Editing a minibinder against ribosomal protein uL23

The surface that the binder covered ran from a short helix onto a neighbouring β-sheet, with exposed hydrophobic side chains bordered by lysines and an arginine. It belonged to large ribosomal subunit protein uL23 from a Candidatus Aenigmatarchaeota archaeon. All structures and binding effects described here were predicted by computation, not measured in a laboratory.

Target sequence: MDPFGTLRFVLMTEKAVQMIEAQNKLVFIVNRRSDKEEIKRAIEQAFQSSVKRVNTMIDESGRKKAFVKFREPGQAGEIAIRLGII

Starting binder, 91 residues: SNLEGLSPREKLLKLMKMYIEIYVNVMNISPKSGEKAWKKIESIIKKSGGLSDDEAIDLAVDALKDFLKSKGYPDDEDFEDIKEFLRKKLQ

Backbone model:
């Protein structure tokens, strides 16, 4: 599995960071061709995590966003620390 | 945010504004559209004085849900989680 073929980057805006804390979610920009199950597997493999659910949308700029809720409380925050976001 | 000393309705105003700002940013919604949605939610909360805290929360979050769904937000389960979080915070 190639996570770089699925996961492109994480949103790091101040408000995206607030979502990490408020909802235990990370927002990824992902490959447009990737489906929810592929994204879930890529994240679980990349971060050694358990994903509760993935939801996707295409924004106005044509980017595919994945809203990723983690099963373990605080896990989005732990991942954000490892990524240097916070 | 600093919630100490605030009434339940003041807490609800502050927290709902936080949610609008988060979603407007992460969904790349125009600030003008977000402000319009915020003013509607603000009005709902300010007119909720005769309701219980839970009823005010439900109305405010349902308005947020309607707005975000109209903009393509895909996760319906979020809104029950938000209601539960708010119920705890307003206590």
């Amino acid at each position: 599995m190639d996570p770089f073929g699925t996961l492109r980057f994480v949103l790091m805006t101040e408000k995206a960071v607030q979502m990490i804390e408020a909802q235990n979610k990370l927002v990824f920009i992902v490959n447009r061709r990737s489906d929810k199950e592929e994204i879930k597997r890529a994240i679980e493999q990349a971060f050694q995590s358990s994903v509760k659910r993935v939801n996707t949308m295409i924004d106005e700029s044509g980017r595919k966003k994945a809203f990723v809720k983690f099963r373990e409380p605080g896990q989005a925050g732990e991942i954000a620390i490892r990524l240097g976001i916070i | 945010s600093n919630l100490e000393g605030l009434s339940p309705r003041e807490k609800l105003l502050k927290l709902m504004k936080m949610y609008i700002e988060i979603y407007v940013n992460v969904m790349n919604i125009s600030p003008k559209s977000g402000e319009k949605a915020w003013k509607k939610i603000e009005s709902i909360i300010k007119k909720s004085g005769g309701l219980s805290d839970d009823e005010a929360i439900d109305l405010a979050v349902d308005a947020l849900k309607d707005f975000l769904k109209s903009k393509g937000y895909p996760d319906d389960e979020d809104f029950e989680d938000i209601k539960e979080f708010l119920r705890k915070k307003l206590q």

The binder's first helix lay across target A16, M19 and V27, a binder loop covered target F67, and acidic residues in that loop and the fourth helix faced target K25, R53 and K69. Every edit was made to the binder, and each trial was built on and compared with the best design so far, called the template.

Trial 1. E21Y replaced a first-helix glutamate that packed against target K15 and formed a salt bridge with it. The edit was predicted to be damaging, and no reliable binding mode emerged. Losing the charge pair may have mattered in this template, although that need not hold in every background.

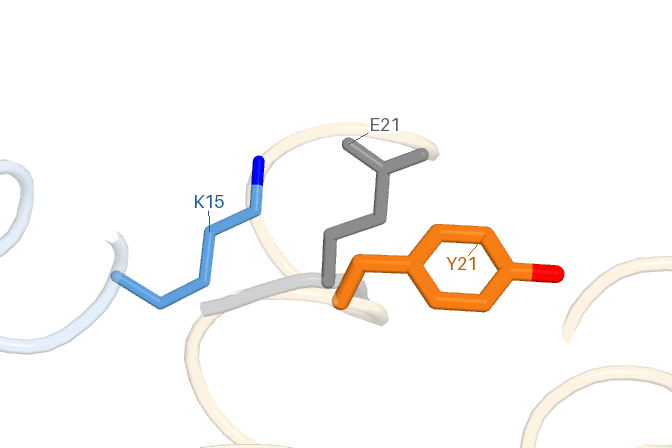
E21Y beside target K15, with the old side chain gray, the new one orange and target residues blue. Dashes in these pictures mark polar contacts in a single prediction; a bond that most other predictions lack is treated as absent in the text.

Trial 2. I22P and V26W changed two hydrophobic residues of the first helix. I22 rested on target Q18 and M19, while V26 sat against target A16, V27 and F67, its backbone hydrogen-bonded to target K65. Together they were predicted to be damaging, leaving the binder's placement uncertain. Proline could have distorted the helix, or tryptophan overfilled the space.

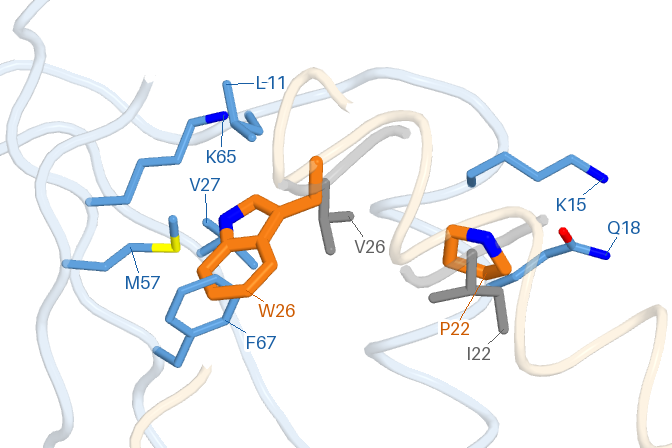
V26W and I22P, overlaid on the template's pose, near target Q18, V27, K65 and F67.

Trial 3. Y19S shortened a tyrosine lying against target Q23, and V26Y enlarged the valine at the hydrophobic patch. The prediction was damaging, with no trustworthy complex. Either lost packing at 19 or crowding at 26 could have been responsible.

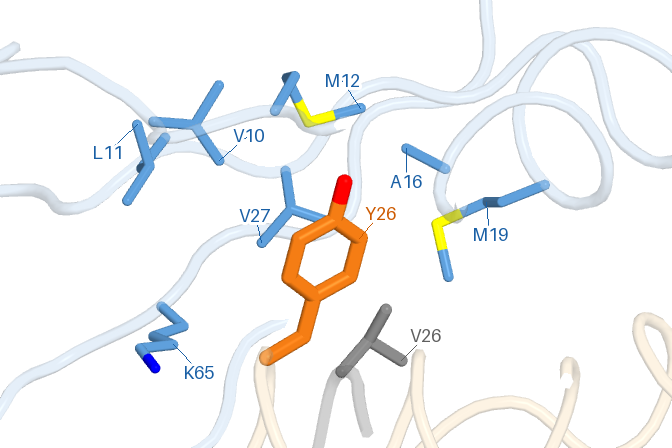
V26Y among target A16, M19, V27 and K65.

Trial 4. D78Q neutralized a fourth-helix aspartate that formed salt bridges with target K25 and R53 and a hydrogen bond with target Q23. This single edit was predicted to be damaging, and the docking became uncertain. Glutamine could still make hydrogen bonds, but probably could not stand in for a negative charge between basic residues.

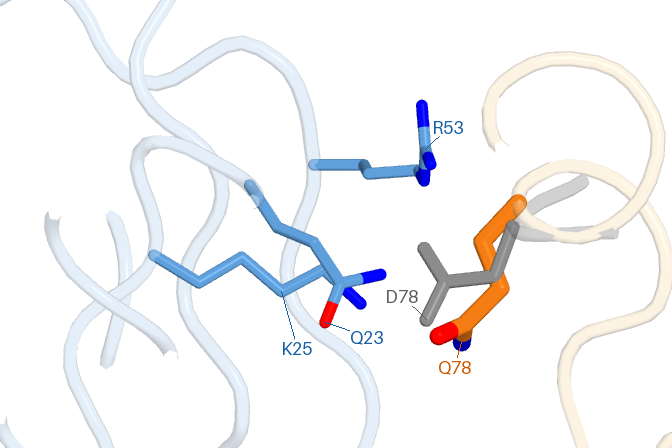
D78Q, overlaid on the template's pose, with target Q23, K25 and R53.

Trial 5. Y73H altered the loop tyrosine that hydrogen-bonded to target K25 and packed on target F67, while I82L changed a fourth-helix residue that only grazed target Q23. The pair was predicted to be damaging and gave no dependable arrangement. The smaller, more polar histidine may have covered F67 poorly, though the leucine could also have contributed.

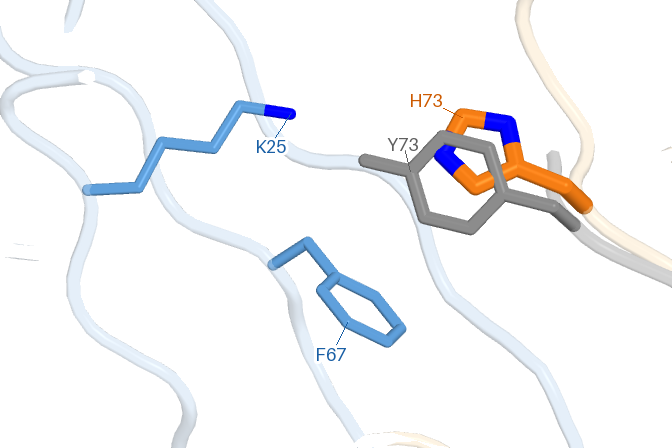
Y73H, overlaid on the template's pose, beside target K25 and F67.

Trial 6. P74S and D75Y changed adjacent loop residues. P74 lay on target N55, T56, M57 and F67; D75 formed salt bridges with target K25 and R53 and a hydrogen bond with target N55. Modelling rated the change damaging and could not place the binder with confidence. Plausibly the loop needed the proline's rigid packing, the aspartate's charge, or both.

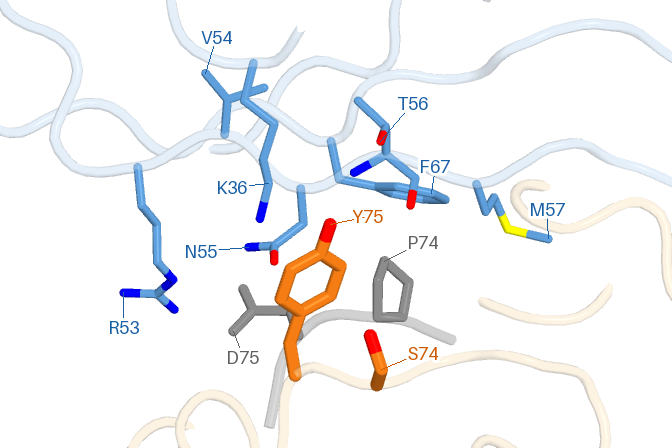
D75Y and P74S, overlaid on the template's pose, near target R53, N55, M57 and F67.

Trial 7. E21K reversed the charge paired with target K15, and E77H removed a fourth-helix glutamate that packed against and formed a salt bridge with target R53. These edits were predicted to be damaging, with no settled orientation. Making the binder more positive probably suited this basic surface poorly.

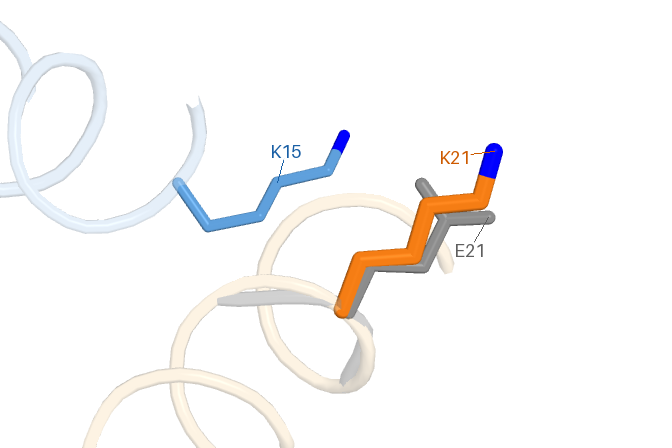
E21K, overlaid on the template's pose, next to target K15.

Trial 8. Y19R and I22F replaced residues resting on the target helix, Y19 on Q23 and I22 on Q18 and M19. A damaging effect was predicted, and the modelled complex was unreliable. The added positive charge or the bulkier ring may have fitted badly.

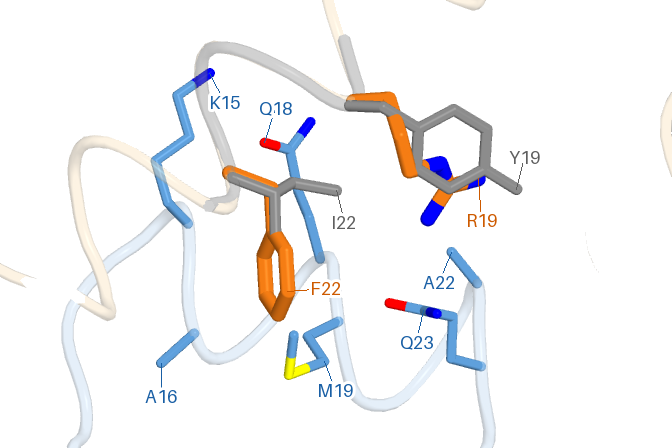
I22F and Y19R, overlaid on the template's pose, facing target Q18, M19, A22 and Q23.

Trial 9. E21L put a hydrophobic residue in place of the partner of target K15, and I22V trimmed the side chain on target Q18 and M19. The combination was predicted to be damaging. With no credible geometry to inspect, lost charge could not be separated from thinner packing.

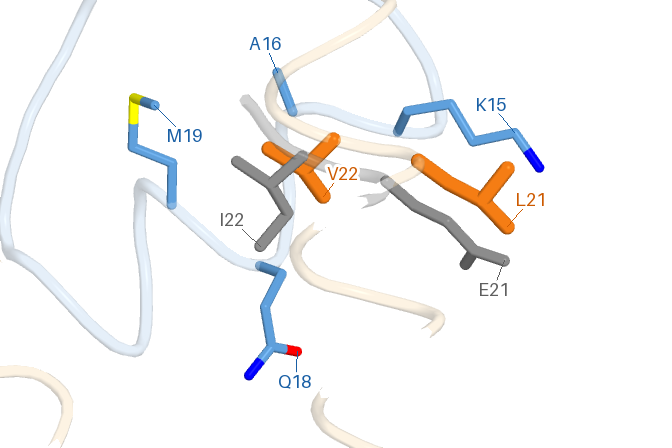
I22V and E21L near target K15, Q18 and M19.

Trial 10. I22V, at the contact with target Q18 and M19, was combined with D78Q, at the salt bridges to target K25 and R53. The predicted result was damaging, without a well-defined binding mode. D78Q had done the same alone, so little could be inferred about the valine.

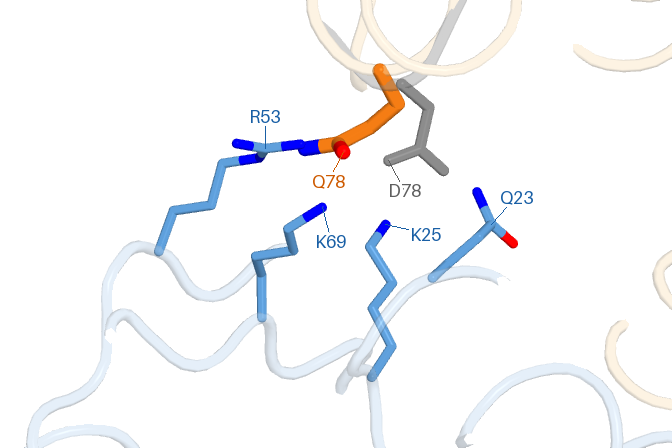
D78Q, overlaid on the template's pose, with target Q23, K25, R53 and K69.

Trial 11. M18V and Y19A shrank neighbouring first-helix residues, of which M18 just brushed target A22 and Y19 leaned on target Q23. This was predicted to be damaging, and the binder's position was doubtful. The missing ring may have mattered, as might valine's weaker preference for helices.

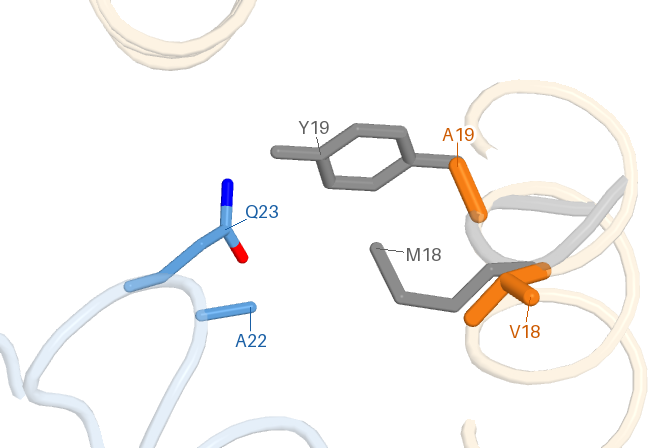
M18V and Y19A opposite target A22 and Q23.

Trial 12. E21K and Y73R put basic residues where the glutamate had met target K15 and the tyrosine had met target K25 and F67. Computation judged the pair damaging and found no convincing complex. Either new charge could have been repelled by the nearby target lysine.

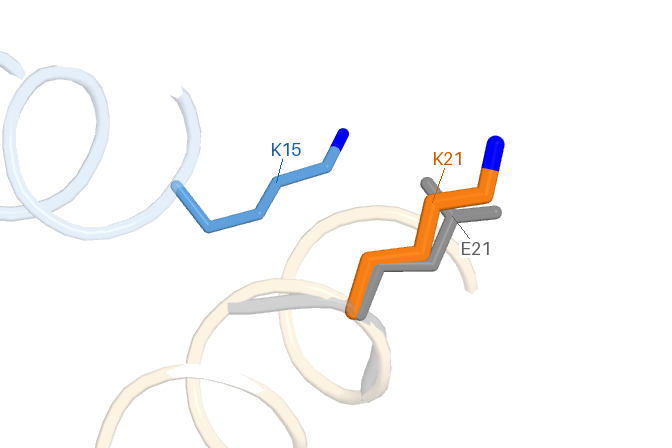
E21K, overlaid on the template's pose, beside target K15.

Trial 13. E21W placed a large ring at the salt bridge to target K15, while Y73V took away the ring that contacted target K25 and F67. The edits were predicted to be damaging, leaving the interface unresolved. Valine may have been too short to reach F67, but its effect was not isolated.

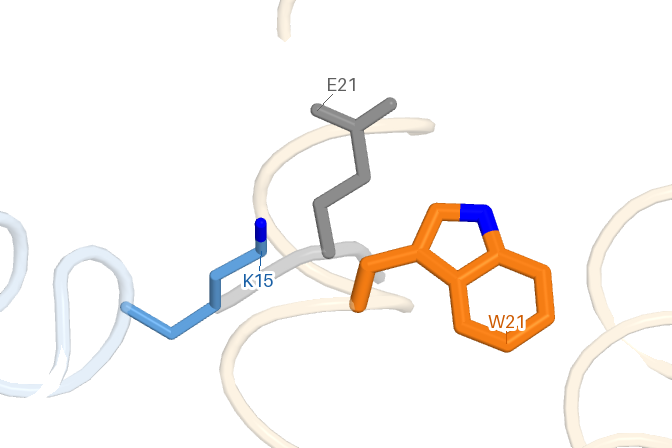
E21W next to target K15.

Trial 14. E21Q and E77S made neutral polar residues of the glutamates paired with target K15 and R53, respectively. Here the prediction was damaging, with no secure docking. Neither replacement added bulk, so weaker electrostatic attraction was the likelier explanation.

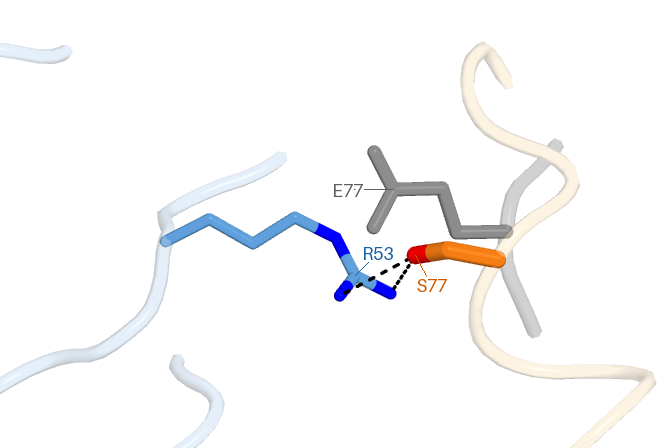
E77S beside target R53.

Trial 15. D78I put a branched hydrophobic residue in place of the aspartate that engaged target Q23, K25 and R53. It was predicted to be damaging and yielded no reliable placement. Since both polar and nonpolar neutral replacements had fared worse, the charge itself seemed to matter.

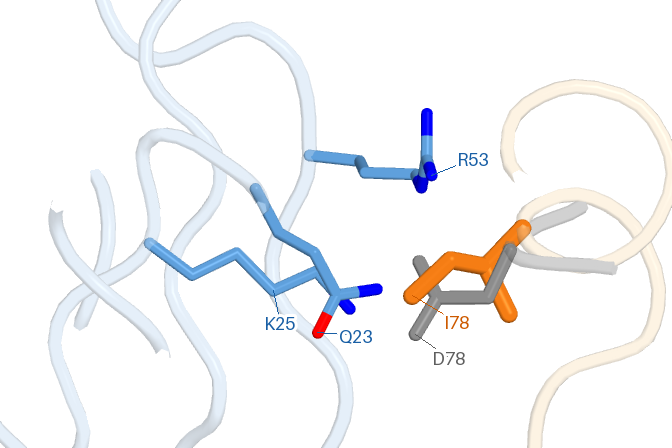
D78I, overlaid on the template's pose, with target Q23, K25 and R53.

Trial 16. Y73F removed the hydroxyl from the tyrosine contacting target K25 and F67, and D81E lengthened a fourth-helix acid that formed salt bridges with target R53 and K69. The pair was predicted to be strongly advantageous and became the template. F73 still packed on F67 but lost the hydrogen bond, while E81 kept its salt bridges and also reached target K52. Binder D78 gained packing on target K25 and lost its hydrogen bond to target Q23. The glutamate's longer reach was a plausible cause, though neither edit was tested alone.

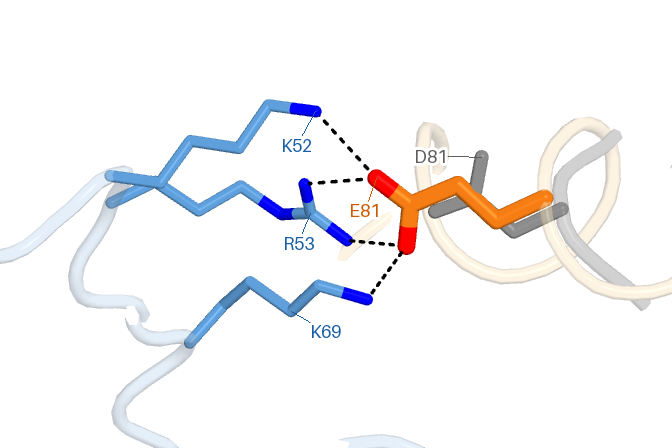
D81E among target K52, R53 and K69.

Trial 17. N25D gave a negative charge to a first-helix asparagine that hydrogen-bonded to target T13 and packed on target K15. This edit was predicted to be advantageous and was carried forward. D25 made the same contacts, so they did not explain the gain; general attraction to the basic surface, including K15, may have helped.

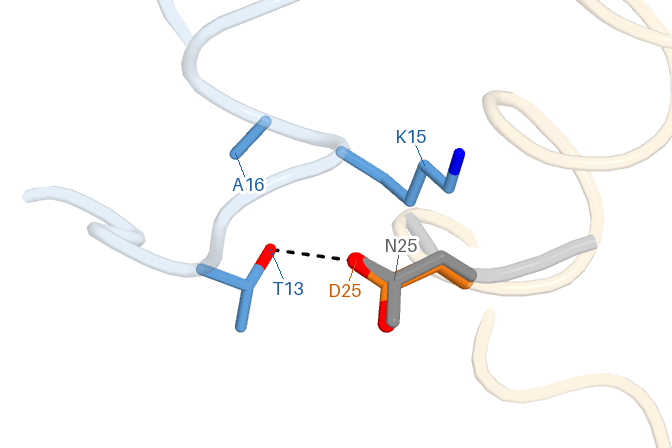
N25D near target T13, K15 and A16.

Trial 18. Y23L replaced a first-helix tyrosine that packed on target M19 and hydrogen-bonded to target Q23, while K71R changed a third-helix lysine at the fringe of target M57. The prediction was severely damaging, and the binder no longer docked convincingly. Leucine offered neither the ring nor the hydroxyl, making it the likelier culprit, although the arginine was not excluded.

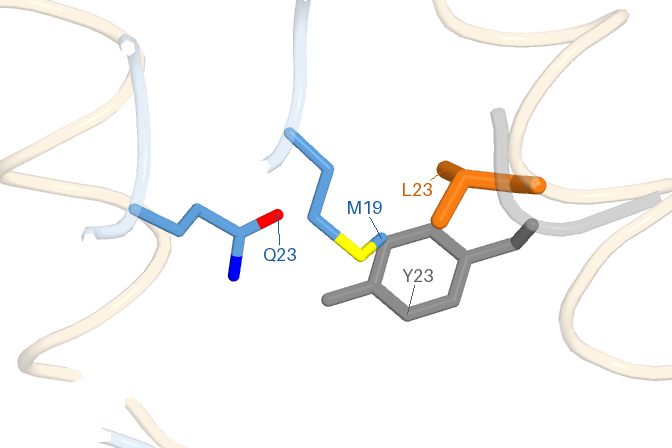
Y23L beside target M19 and Q23.

Trial 19. E21Y replaced the glutamate paired with target K15, and F73Y returned the hydroxyl to the ring on target F67. Together they were predicted to be advantageous and were kept. Y73 regained its hydrogen bond to target K25, whereas Y21 made only glancing contact with K15. Binder V26 gained packing on target M19, as did binder P74 on F67, and binder D78 lost its packing on K25. E21Y had been damaging alone in trial 1, so its effect apparently depended on context. Perhaps D25 and E81 now supplied enough charge, with the restored hydrogen bond providing the gain.

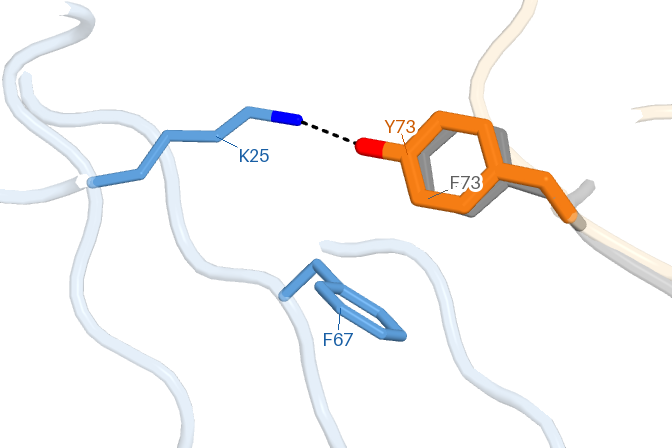
F73Y beside target K25 and F67.

The best design was this last template, carrying E21Y, N25D and D81E. It was predicted to be far better than the start, with a confidently modelled interface.

Final binder: SNLEGLSPREKLLKLMKMYIYIYVDVMNISPKSGEKAWKKIESIIKKSGGLSDDEAIDLAVDALKDFLKSKGYPDDEDFEEIKEFLRKKLQ

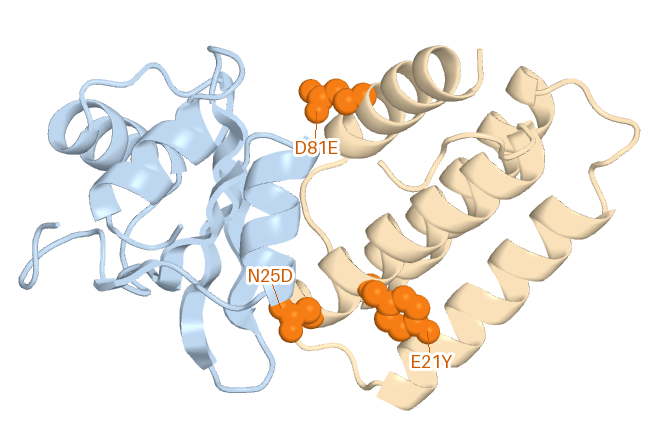
The final complex, with the target pale blue, the binder pale orange and side chains differing from the start as orange spheres.

For this target, the predictions favored compact hydrophobic packing flanked by acids. Binder I22 and V26 covered target M19 and its surroundings, M27 and P74 rested on target M57, and Y19 and Y23 met target Q23. Position 73 worked with tyrosine or phenylalanine over target F67. Binder D75, E77, D78 and E81 complemented the basic cluster of target K25, K52, R53 and K69, and aspartate was preferred to asparagine at binder position 25. The clearest thing to avoid was neutralizing D78. Paired edits gave less certain warnings against positive charges facing target lysines, large rings at 22 or 26, proline within the first helix, and loss of the rings at 19, 23 or 73. The salt bridge from position 21 was dispensable only in the later, more acidic template.